What an Exposed Tryptophan Asks of a Binder

Near the start of this target's chain, a tryptophan lies open on a helix. It offers a broad, greasy, aromatic face, with a tyrosine a turn further along. The target is a RiboL-PSP-HEPN domain-containing protein from Aphanizomenonaceae, and the binder is a minibinder of 70 residues folded into three helices. The structures and effects described here are all computed by a model; they are likely, but no experiment has checked them.

Target sequence: MQSEWSKYLCILVSGFLEESLRVLLEKYCQNKASPNIQKFVIKQIDNITNCKTEKIKRILGEFSPTWESEFSQKIHEQSKIDGEIKNSIDSVIDNRHKIAHGKSVGMSYSRVSNWYENVKQAVGILEEIIK
Starting binder sequence: MSEELKEALENAFKQLFELAKRKGSKEGSEETYILWKKALDEFVDTVSDNVTDEEVEEVFEKVFEEFEKQ

Predicted starting complex, target first:
């Protein structure tokens, strides 16, 4: 049997990334915007999904071009192996899509836990940027 | 695996299932991702001890079936 718990863990890691981004943007909006603008922005971010690296950058850029460039720079600088953080973000989302469509995936705990470690770094970067 | 480790793993899965359910219910708060990270960190710490994939899968199936009955 393929490891079902590792597939479930992959889904949870992708959800953690998406929820982190949504919450950080919502908190920023609550601290900075008037109530009517808050309502509009929160509606726009309510269904953030499929957060591959390029989509995260686009969302950040809609708030601030500085946030977009800082995110790009920091995920590059903090990658121990070239592109490691970017590739982990993109891999967890790509594999989440395969699982959701019933496709066969070669999933191991060591792959998913490595993706999670890098996703944690990415969320830390988002926490630094979205103030 | 020891009974203490098995119980820790069961509790880790229960926490993760509950947090995923909350996100779907729109009861999320600004704390949700922090609690999610804590649950994932605790799970990773638990599994990093000497447990096999088969042992984890057995616990997963048990807890998942119990969760689905609720």
């Amino acid at each position: 049997m393929q490891s079902e718990w590792s597939k479930y863990l992959c889904i949870l890691v992708s959800g953690f990334l998406e929820e982190s981004l949504r919450v950080l943007l919502e908190k920023y909006c609550q601290n900075k915007a008037s109530p009517n603008i808050q309502k509009f922005v929160i509606k726009q971010i309510d269904n953030i999904t499929n957060c591959k690296t390029e989509k995260i950058k686009r969302i950040l850029g809609e708030f601030s071009p500085t946030w977009e460039s800082e995110f790009s720079q920091k995920i590059h600088e903090q990658s121990k192996i070239d592109g490691e953080i970017k590739n982990s973000i993109d891999s967890v989302i790509d594999n989440r899509h395969k699982i959701a469509h019933g496709k066969s995936v070669g999933m191991s705990y060591s792959r998913v836990s490595n993706w999670y470690e890098n996703v944690k770094q990415a969320v830390g970067i988002l926490e630094e940027i979205i103030k | 695996m020891s009974e203490e480790l098995k119980e820790a793993l069961e509790n880790a899965f229960k926490q993760l299932f509950e947090l995923a359910k909350r996100k779907g219910s729109k009861e999320g708060s600004e704390e949700t991702y922090i609690l999610w990270k804590k649950a994932l960190d605790e799970f990773v710490d638990t599994v990093s001890d000497n447990v096999t994939d088969e042992e984890v899968e057995e616990v997963f199936e048990k807890v998942f079936e119990e969760f689905e009955k609720q």

The tryptophan is the target's Trp5 and the tyrosine its Tyr8. In the starting design, binder helices 1 and 3 meet this pair, largely through Phe13, Phe17, Val56 and Phe60. Helix 2 lies along the target's Leu12, Phe16 and Glu19 and reaches Tyr109, Tyr116 and Glu127. Each mutant below is compared with the parent, meaning the best design so far, and replaces it only if its predicted binding is better. The first parent is the starting design.

Q: For the V56E mutant, with its substitution in binder helix 3, in which direction does predicted binding change?
A: Downward: binding is predicted to deteriorate, and the parent stays. Val56 rests against the target's Trp5, and Glu56 still does. Nearby, however, the binder's Glu57 loses its hydrogen bond to the backbone of Trp5. A likely reason is that a charged side chain suits an aromatic surface less well than a greasy one.

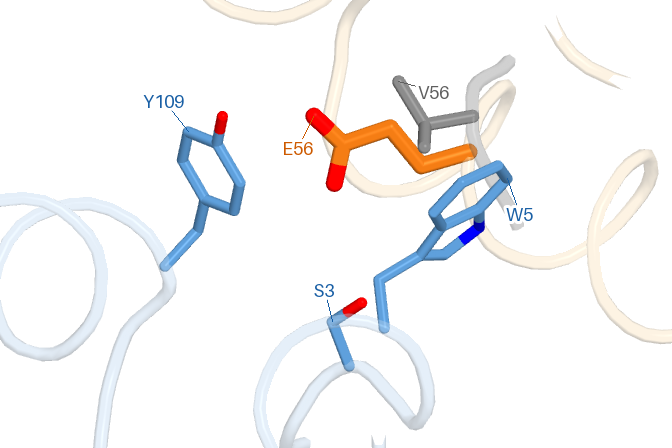
V56E up close, with the old side chain in gray, the new one in orange, and the target's Ser3, Trp5 and Tyr109 in blue. Each close-up shows one of several predicted models, with close polar atoms joined by dashes; a bond that most other predictions lack is treated as absent in the text.

Q: What does F60K, also in helix 3, do to binding?
A: It is predicted to weaken it, so the parent is kept. Phe60 packs against the target's Glu4, Trp5 and Tyr8; Lys60 keeps only Trp5. Asp53 of the binder newly touches the target's Ser3, which does not make up the difference. The loss plausibly reflects swapping an aromatic ring for a flexible, charged chain beside two aromatic residues.

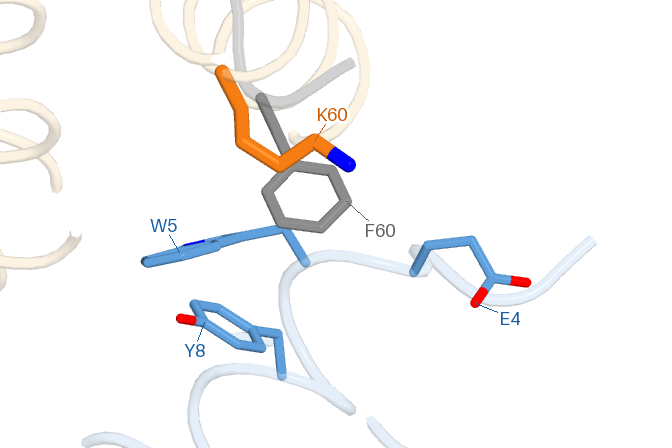
F60K up close, with the target's Glu4, Trp5 and Tyr8.

Q: Does F17M + K37L, one substitution in helix 1 and one in helix 2, hurt the binder's binding?
A: Yes, by a large margin in the prediction, and the parent stays. In the parent, Phe17 packs on the target's Tyr8, while Lys37 lies against Phe16 and Lys120 and its backbone hydrogen-bonds to Tyr116. The model cannot place this mutant on the target with confidence, so there are no new contacts to compare. The two substitutions came together, and the loss cannot be assigned to either.

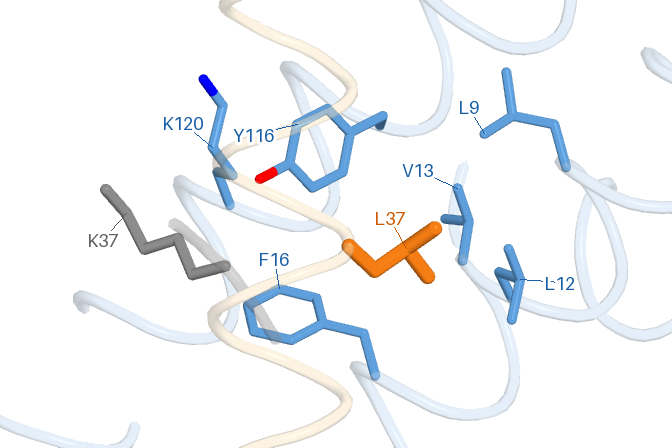
K37L laid onto the earlier design's pose, with the target's Leu9, Leu12, Val13, Phe16, Tyr116 and Lys120.

Q: For the F13R mutant, changed in helix 1, in which direction does predicted binding move?
A: Downward, and far: the parent remains. Phe13 packs on the target's Trp5. With arginine there, the model finds no dependable placement for the binder, so what Arg13 would touch is unknown. The inference is that this spot depends on a greasy aromatic partner for Trp5, which a charged side chain does not replace.

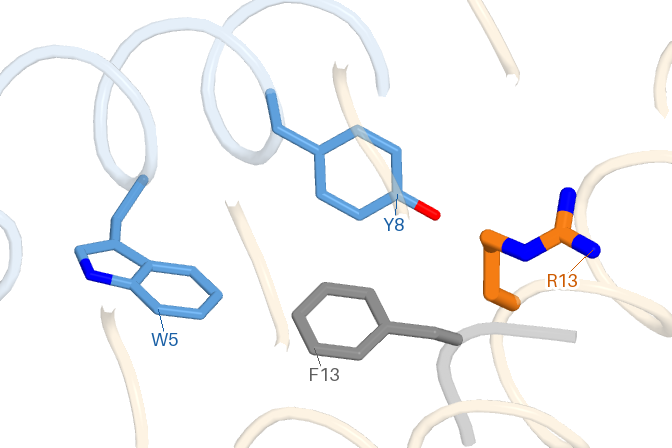
F13R up close, with the target's Trp5 and Tyr8.

Q: What does L40M + E57V, pairing a helix 2 substitution with a helix 3 one, do to binding?
A: It weakens binding, according to the prediction, and the parent is retained. Leu40 packs on the target's Phe16 and Tyr116; Met40 touches Leu9 and Tyr116 instead. The side chain of Glu57 hydrogen-bonds to the backbone of the target's Glu4 and Trp5, whereas Val57 only grazes Trp5. Valine's side chain cannot form hydrogen bonds, which may contribute, but the pair was not separated.

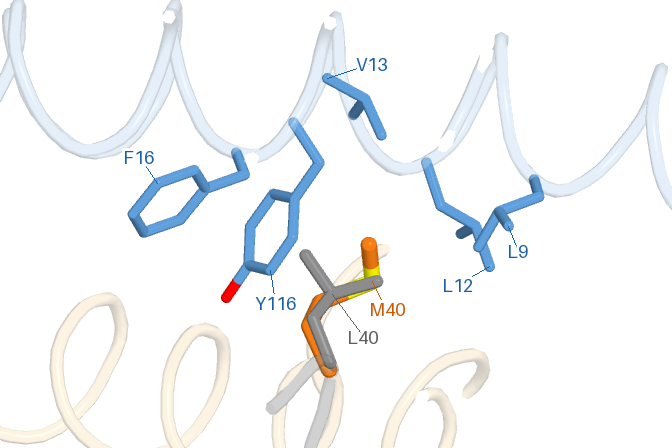
L40M up close, with the target's Leu9, Leu12, Val13, Phe16 and Tyr116.

Q: Does V47A, in helix 2, hurt the binder's binding?
A: Yes, binding is predicted to be worse, and the parent holds its place. Val47 packs on the target's Tyr109, and so does Ala47. The backbone of the binder's Val44 even gains a hydrogen bond to Tyr109. Alanine is smaller, so it probably covers the tyrosine less fully.

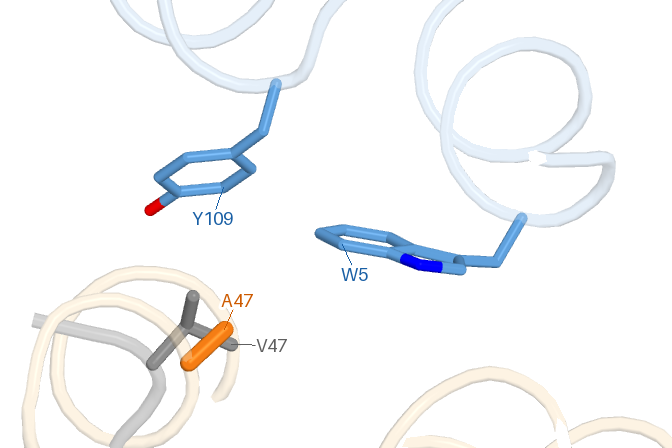
V47A up close, with the target's Trp5 and Tyr109.

Q: For the E30Q mutant, at the start of helix 2, in which direction does predicted binding change?
A: In neither: binding is expected to be about the same, and the parent is not replaced. Glu30 sits only loosely near the target's Val23 and Lys27, while Gln30 packs on Lys27 and hydrogen-bonds to it. Glutamine gives up the negative charge that could attract a lysine, and this may offset the new contact.

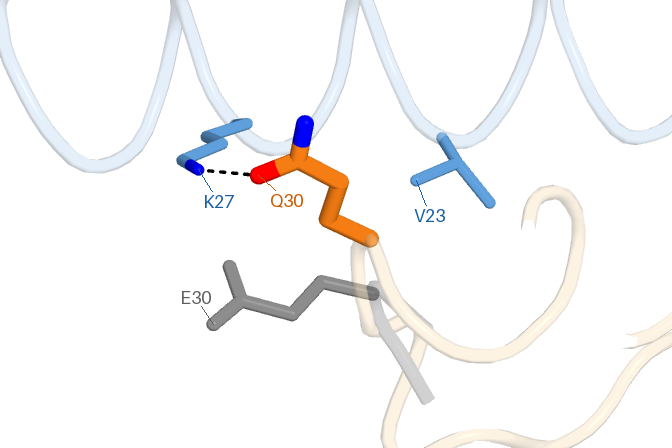
E30Q up close, with the target's Val23 and Lys27.

Q: What does A20Q, in helix 1, do to binding?
A: It strengthens binding in the prediction, and this mutant becomes the new parent. Ala20 makes only slight contact with the target's Tyr8 and Leu12; Gln20 packs properly on Leu12. The backbone of the binder's Gly24 also gains a hydrogen bond to the target's Glu19. The longer side chain probably fills space that alanine leaves open.

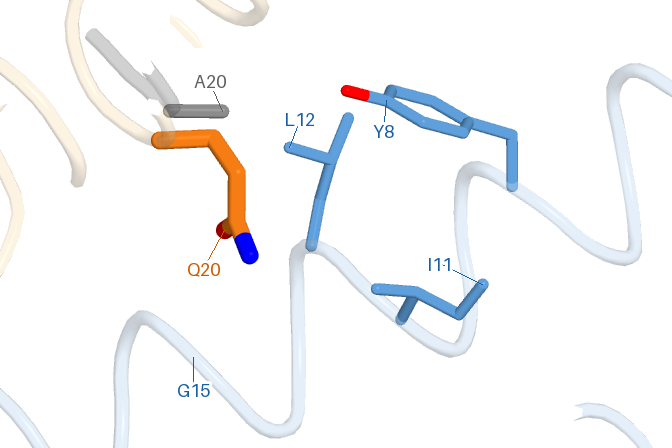
A20Q up close, with the target's Tyr8, Ile11, Leu12 and Gly15.

Q: Does E57Q, in helix 3 of the new parent, hurt the binder's binding?
A: No, it is predicted to help, and the mutant is carried forward as the parent. Gln57 keeps what Glu57 has: side-chain hydrogen bonds to the backbone of the target's Glu4 and Trp5, and packing on Trp5. Asp53 of the binder adds a hydrogen bond to Ser3. Losing a negative charge close to the target's own Glu4 may be what helps.

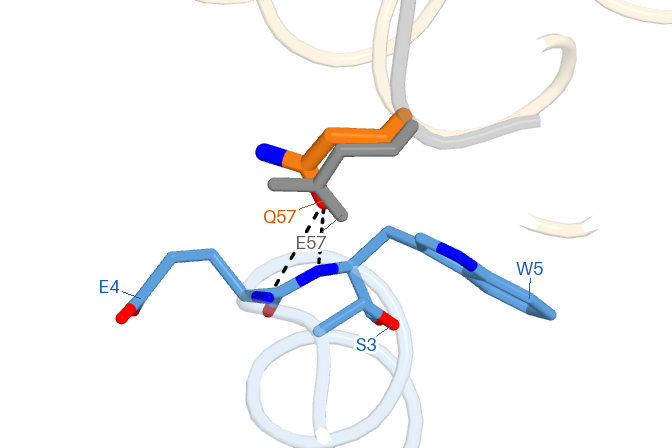
E57Q up close, with the target's Ser3, Glu4 and Trp5.

Q: For the K23F mutant, near the end of helix 1, in which direction does predicted binding change?
A: Downward, so the parent stays. Lys23 packs on the target's Gly15 and Glu18 and forms a salt bridge with Glu18; Phe23 has no steady contact. The hydrogen bond from Gly24's backbone to Glu19 goes too, although Gln20 gains one to Tyr8. A reasonable inference is that this acidic patch favors a positive charge over a greasy ring.

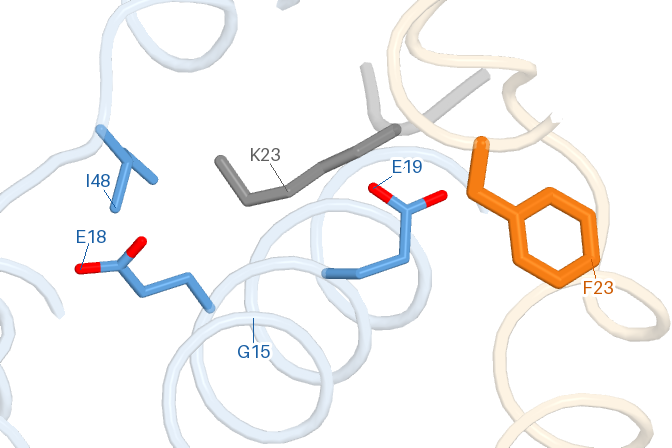
K23F up close, with the target's Gly15, Glu18, Glu19 and Ile48.

Q: What does W36V, in the middle of helix 2, do to binding?
A: It weakens binding severely in the prediction, and the parent is kept. The side chain of Trp36 hydrogen-bonds to the backbone of the target's Leu12 and packs on Leu12, Gly15, Phe16 and Glu19. Val36 has little more than a brush with Phe16, and Lys23 loses its contacts with Gly15 and Glu18 as well. Valine is much smaller and its side chain cannot hydrogen-bond, which probably accounts for much of the loss.

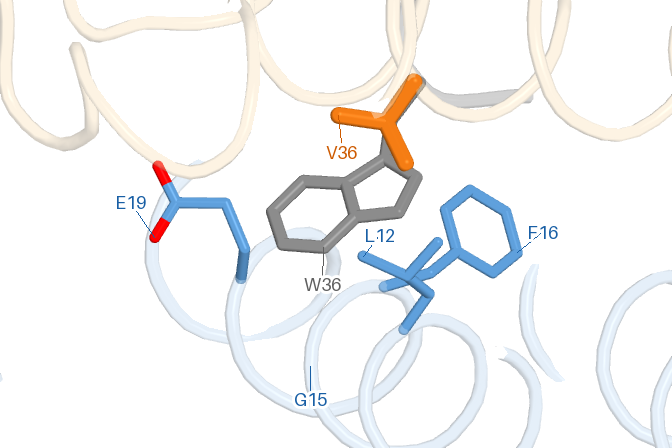
W36V up close, with the target's Leu12, Gly15, Phe16 and Glu19.

Q: Does L40I, in helix 2, hurt the binder's binding?
A: Yes, the predicted loss is large, and the parent remains. Leu40 packs on the target's Phe16 and Tyr116; Ile40 packs on Leu12 and Tyr116. Lys23 no longer packs on Gly15 and Glu18, and Gly24's backbone loses its hydrogen bond to Glu19. Leucine and isoleucine are equally greasy and differ only in branching, so shape may matter here, but the contacts do not fully explain so large a drop.

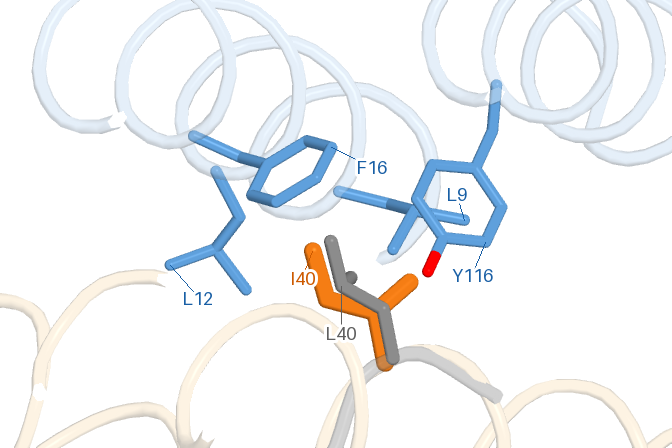
L40I up close, with the target's Leu9, Leu12, Phe16 and Tyr116.

Q: For the F43L mutant, changed in helix 2, in which direction does predicted binding move?
A: Upward: binding is predicted to improve, and this mutant becomes the parent. Phe43 packs on the target's Trp5 and Leu9, while Leu43 makes only light contact with Leu9. Phe13 of the binder now packs on Trp5, but Asp53 no longer does. The contacts at position 43 shrink, so they do not explain the gain.

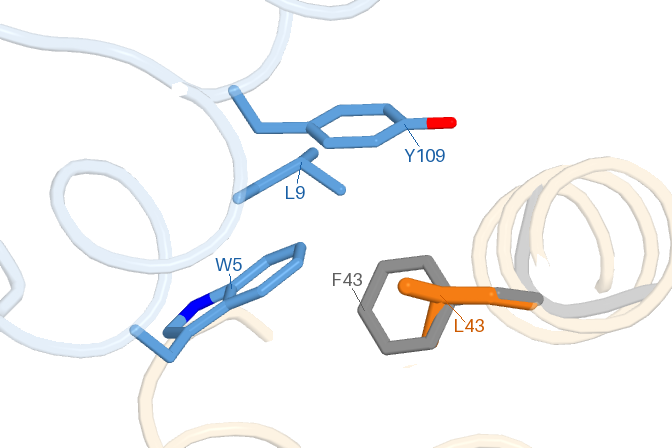
F43L up close, with the target's Trp5, Leu9 and Tyr109.

Q: What does V44I, next door in helix 2, do to binding?
A: Nothing notable: predicted binding holds steady, and the parent is unchanged. Val44 packs on the target's Tyr116, and Ile44 reaches Tyr109 as well. The two side chains are similarly greasy and close in size, which may be why so little changes.

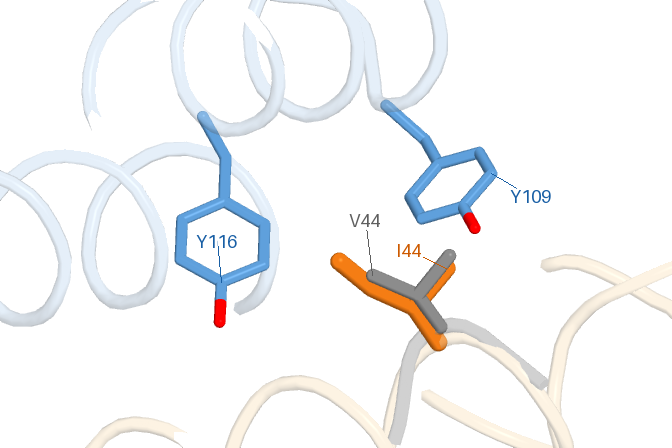
V44I up close, with the target's Tyr109 and Tyr116.

Q: Does K23F, tested again now that the parent carries Leu43, hurt the binder's binding?
A: Yes, and the predicted loss is large; the parent stays. Lys23 again packs on the target's Gly15 and Glu18, with a salt bridge to Glu18. Phe23 packs on Glu19 instead. Elsewhere, Thr32 loses a hydrogen bond to Glu19, and Tyr33 and Phe64 lose their packing on Phe16 and Tyr8. As before, the likeliest reason is the missing positive charge beside acidic residues.

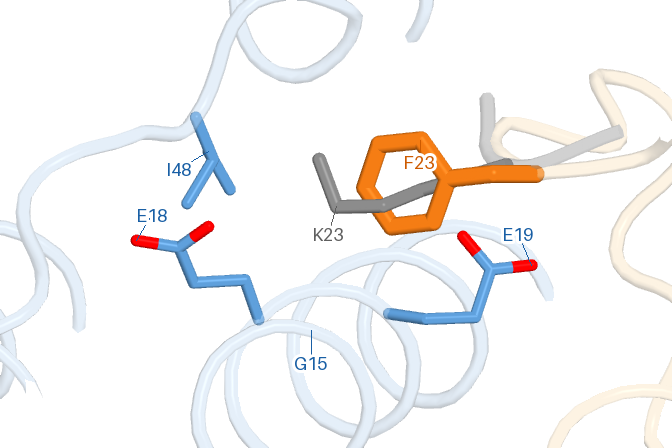
K23F in the later parent, with the target's Gly15, Glu18, Glu19 and Ile48.

Q: For the Q57D mutant, in helix 3, in which direction does predicted binding change?
A: Downward, and the parent is kept. Gln57 and Asp57 both use their side chains to hydrogen-bond to the backbone of the target's Glu4 and Trp5. Asp57 packs on Ser3 and Trp5, where Gln57 packs on Glu4 and Trp5. Since the hydrogen bonds survive, a plausible culprit is the negative charge placed near Glu4.

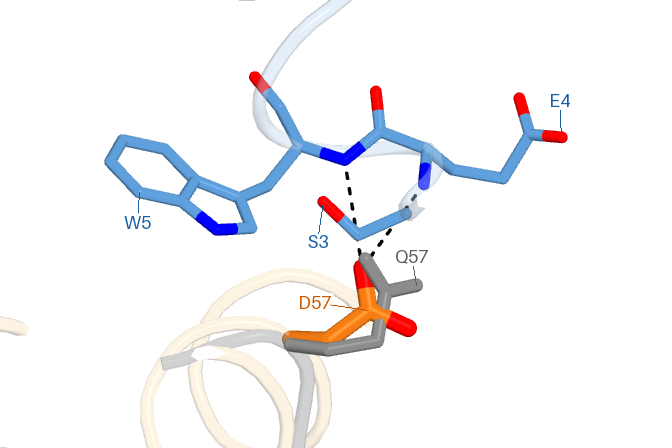
Q57D up close, with the target's Ser3, Glu4 and Trp5.

Q: What does G24E + Y33R, with one substitution at the end of helix 1 and one in helix 2, do to binding?
A: It is predicted to strengthen binding, and the mutant becomes the parent. Gly24's backbone hydrogen bond to the target's Glu19 is lost, and Glu24 has no steady contact. Tyr33 packs widely, from Phe16 to Val123, and hydrogen-bonds to Glu127. Arg33 packs on fewer residues (Ser20, Val23, Leu24 and Glu127) but forms a salt bridge with Glu127. The binder's Lys26 also gains a hydrogen bond to Asn47. The new opposite-charge pair may help, though the two substitutions were not tested apart.

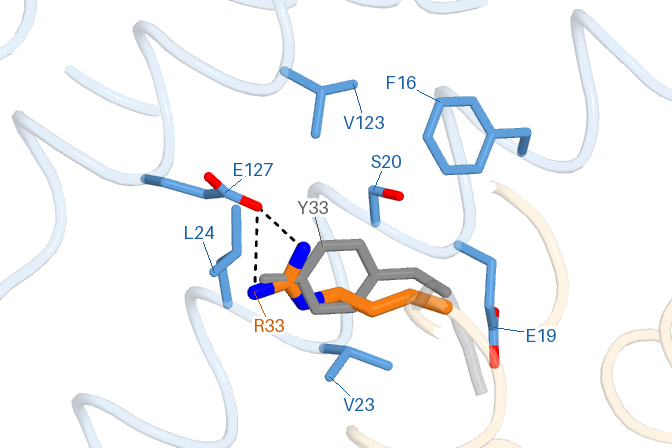
Y33R up close, with the target's Phe16, Glu19, Ser20, Val23, Leu24, Val123 and Glu127.

That last mutant is the best design overall. It carries A20Q, G24E, Y33R, F43L and E57Q, and its predicted binding is far better than that of the starting design.

Final binder sequence: MSEELKEALENAFKQLFELQKRKESKEGSEETRILWKKALDELVDTVSDNVTDEEVQEVFEKVFEEFEKQ

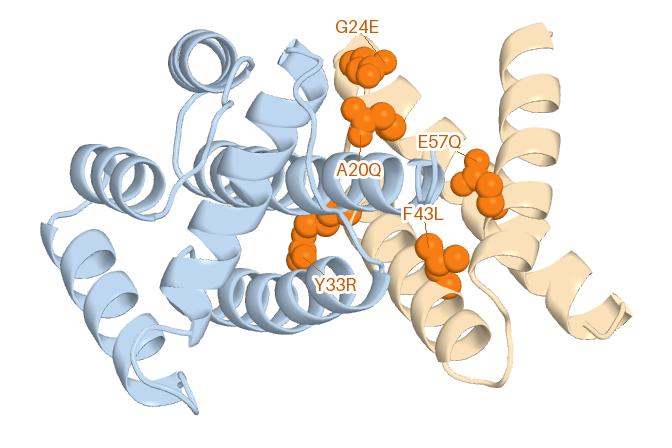
The whole final complex, with the target in pale blue, the binder in pale orange, and the side chains that differ from the start as orange spheres.

What does this target want from a binder? Around the target's Trp5 and Tyr8, the predictions favor greasy side chains: phenylalanine at binder positions 13 and 60, and valine at 56. Charged replacements at all three are predicted to cost binding. Position 57, beside them, favors a side chain that can hydrogen-bond to the target's backbone without carrying a negative charge. Glutamine is predicted to do better there than glutamate or aspartate; valine also fared poorly, but only alongside L40M.

Along helix 2, the predictions favor keeping Trp36, whose size and hydrogen bond valine cannot replace, and Leu40, where even isoleucine is costly. Position 47 favors valine over the smaller alanine. Position 43 favors leucine over phenylalanine, for reasons the contacts leave open, while positions 30 and 44 tolerate the modest substitutions tried.

Opposite the target's acidic residues, positive charge is the better choice. Lys23 faces Glu18, and phenylalanine is predicted to do worse there in two different parents. Arg33 pairs with Glu127, although its benefit is not separated from that of G24E. At position 20, a longer polar side chain, glutamine, is favored over alanine. Phe17 and Lys37 are best changed cautiously, and one at a time, because their joint replacement was predicted to be very costly and neither has been tested alone.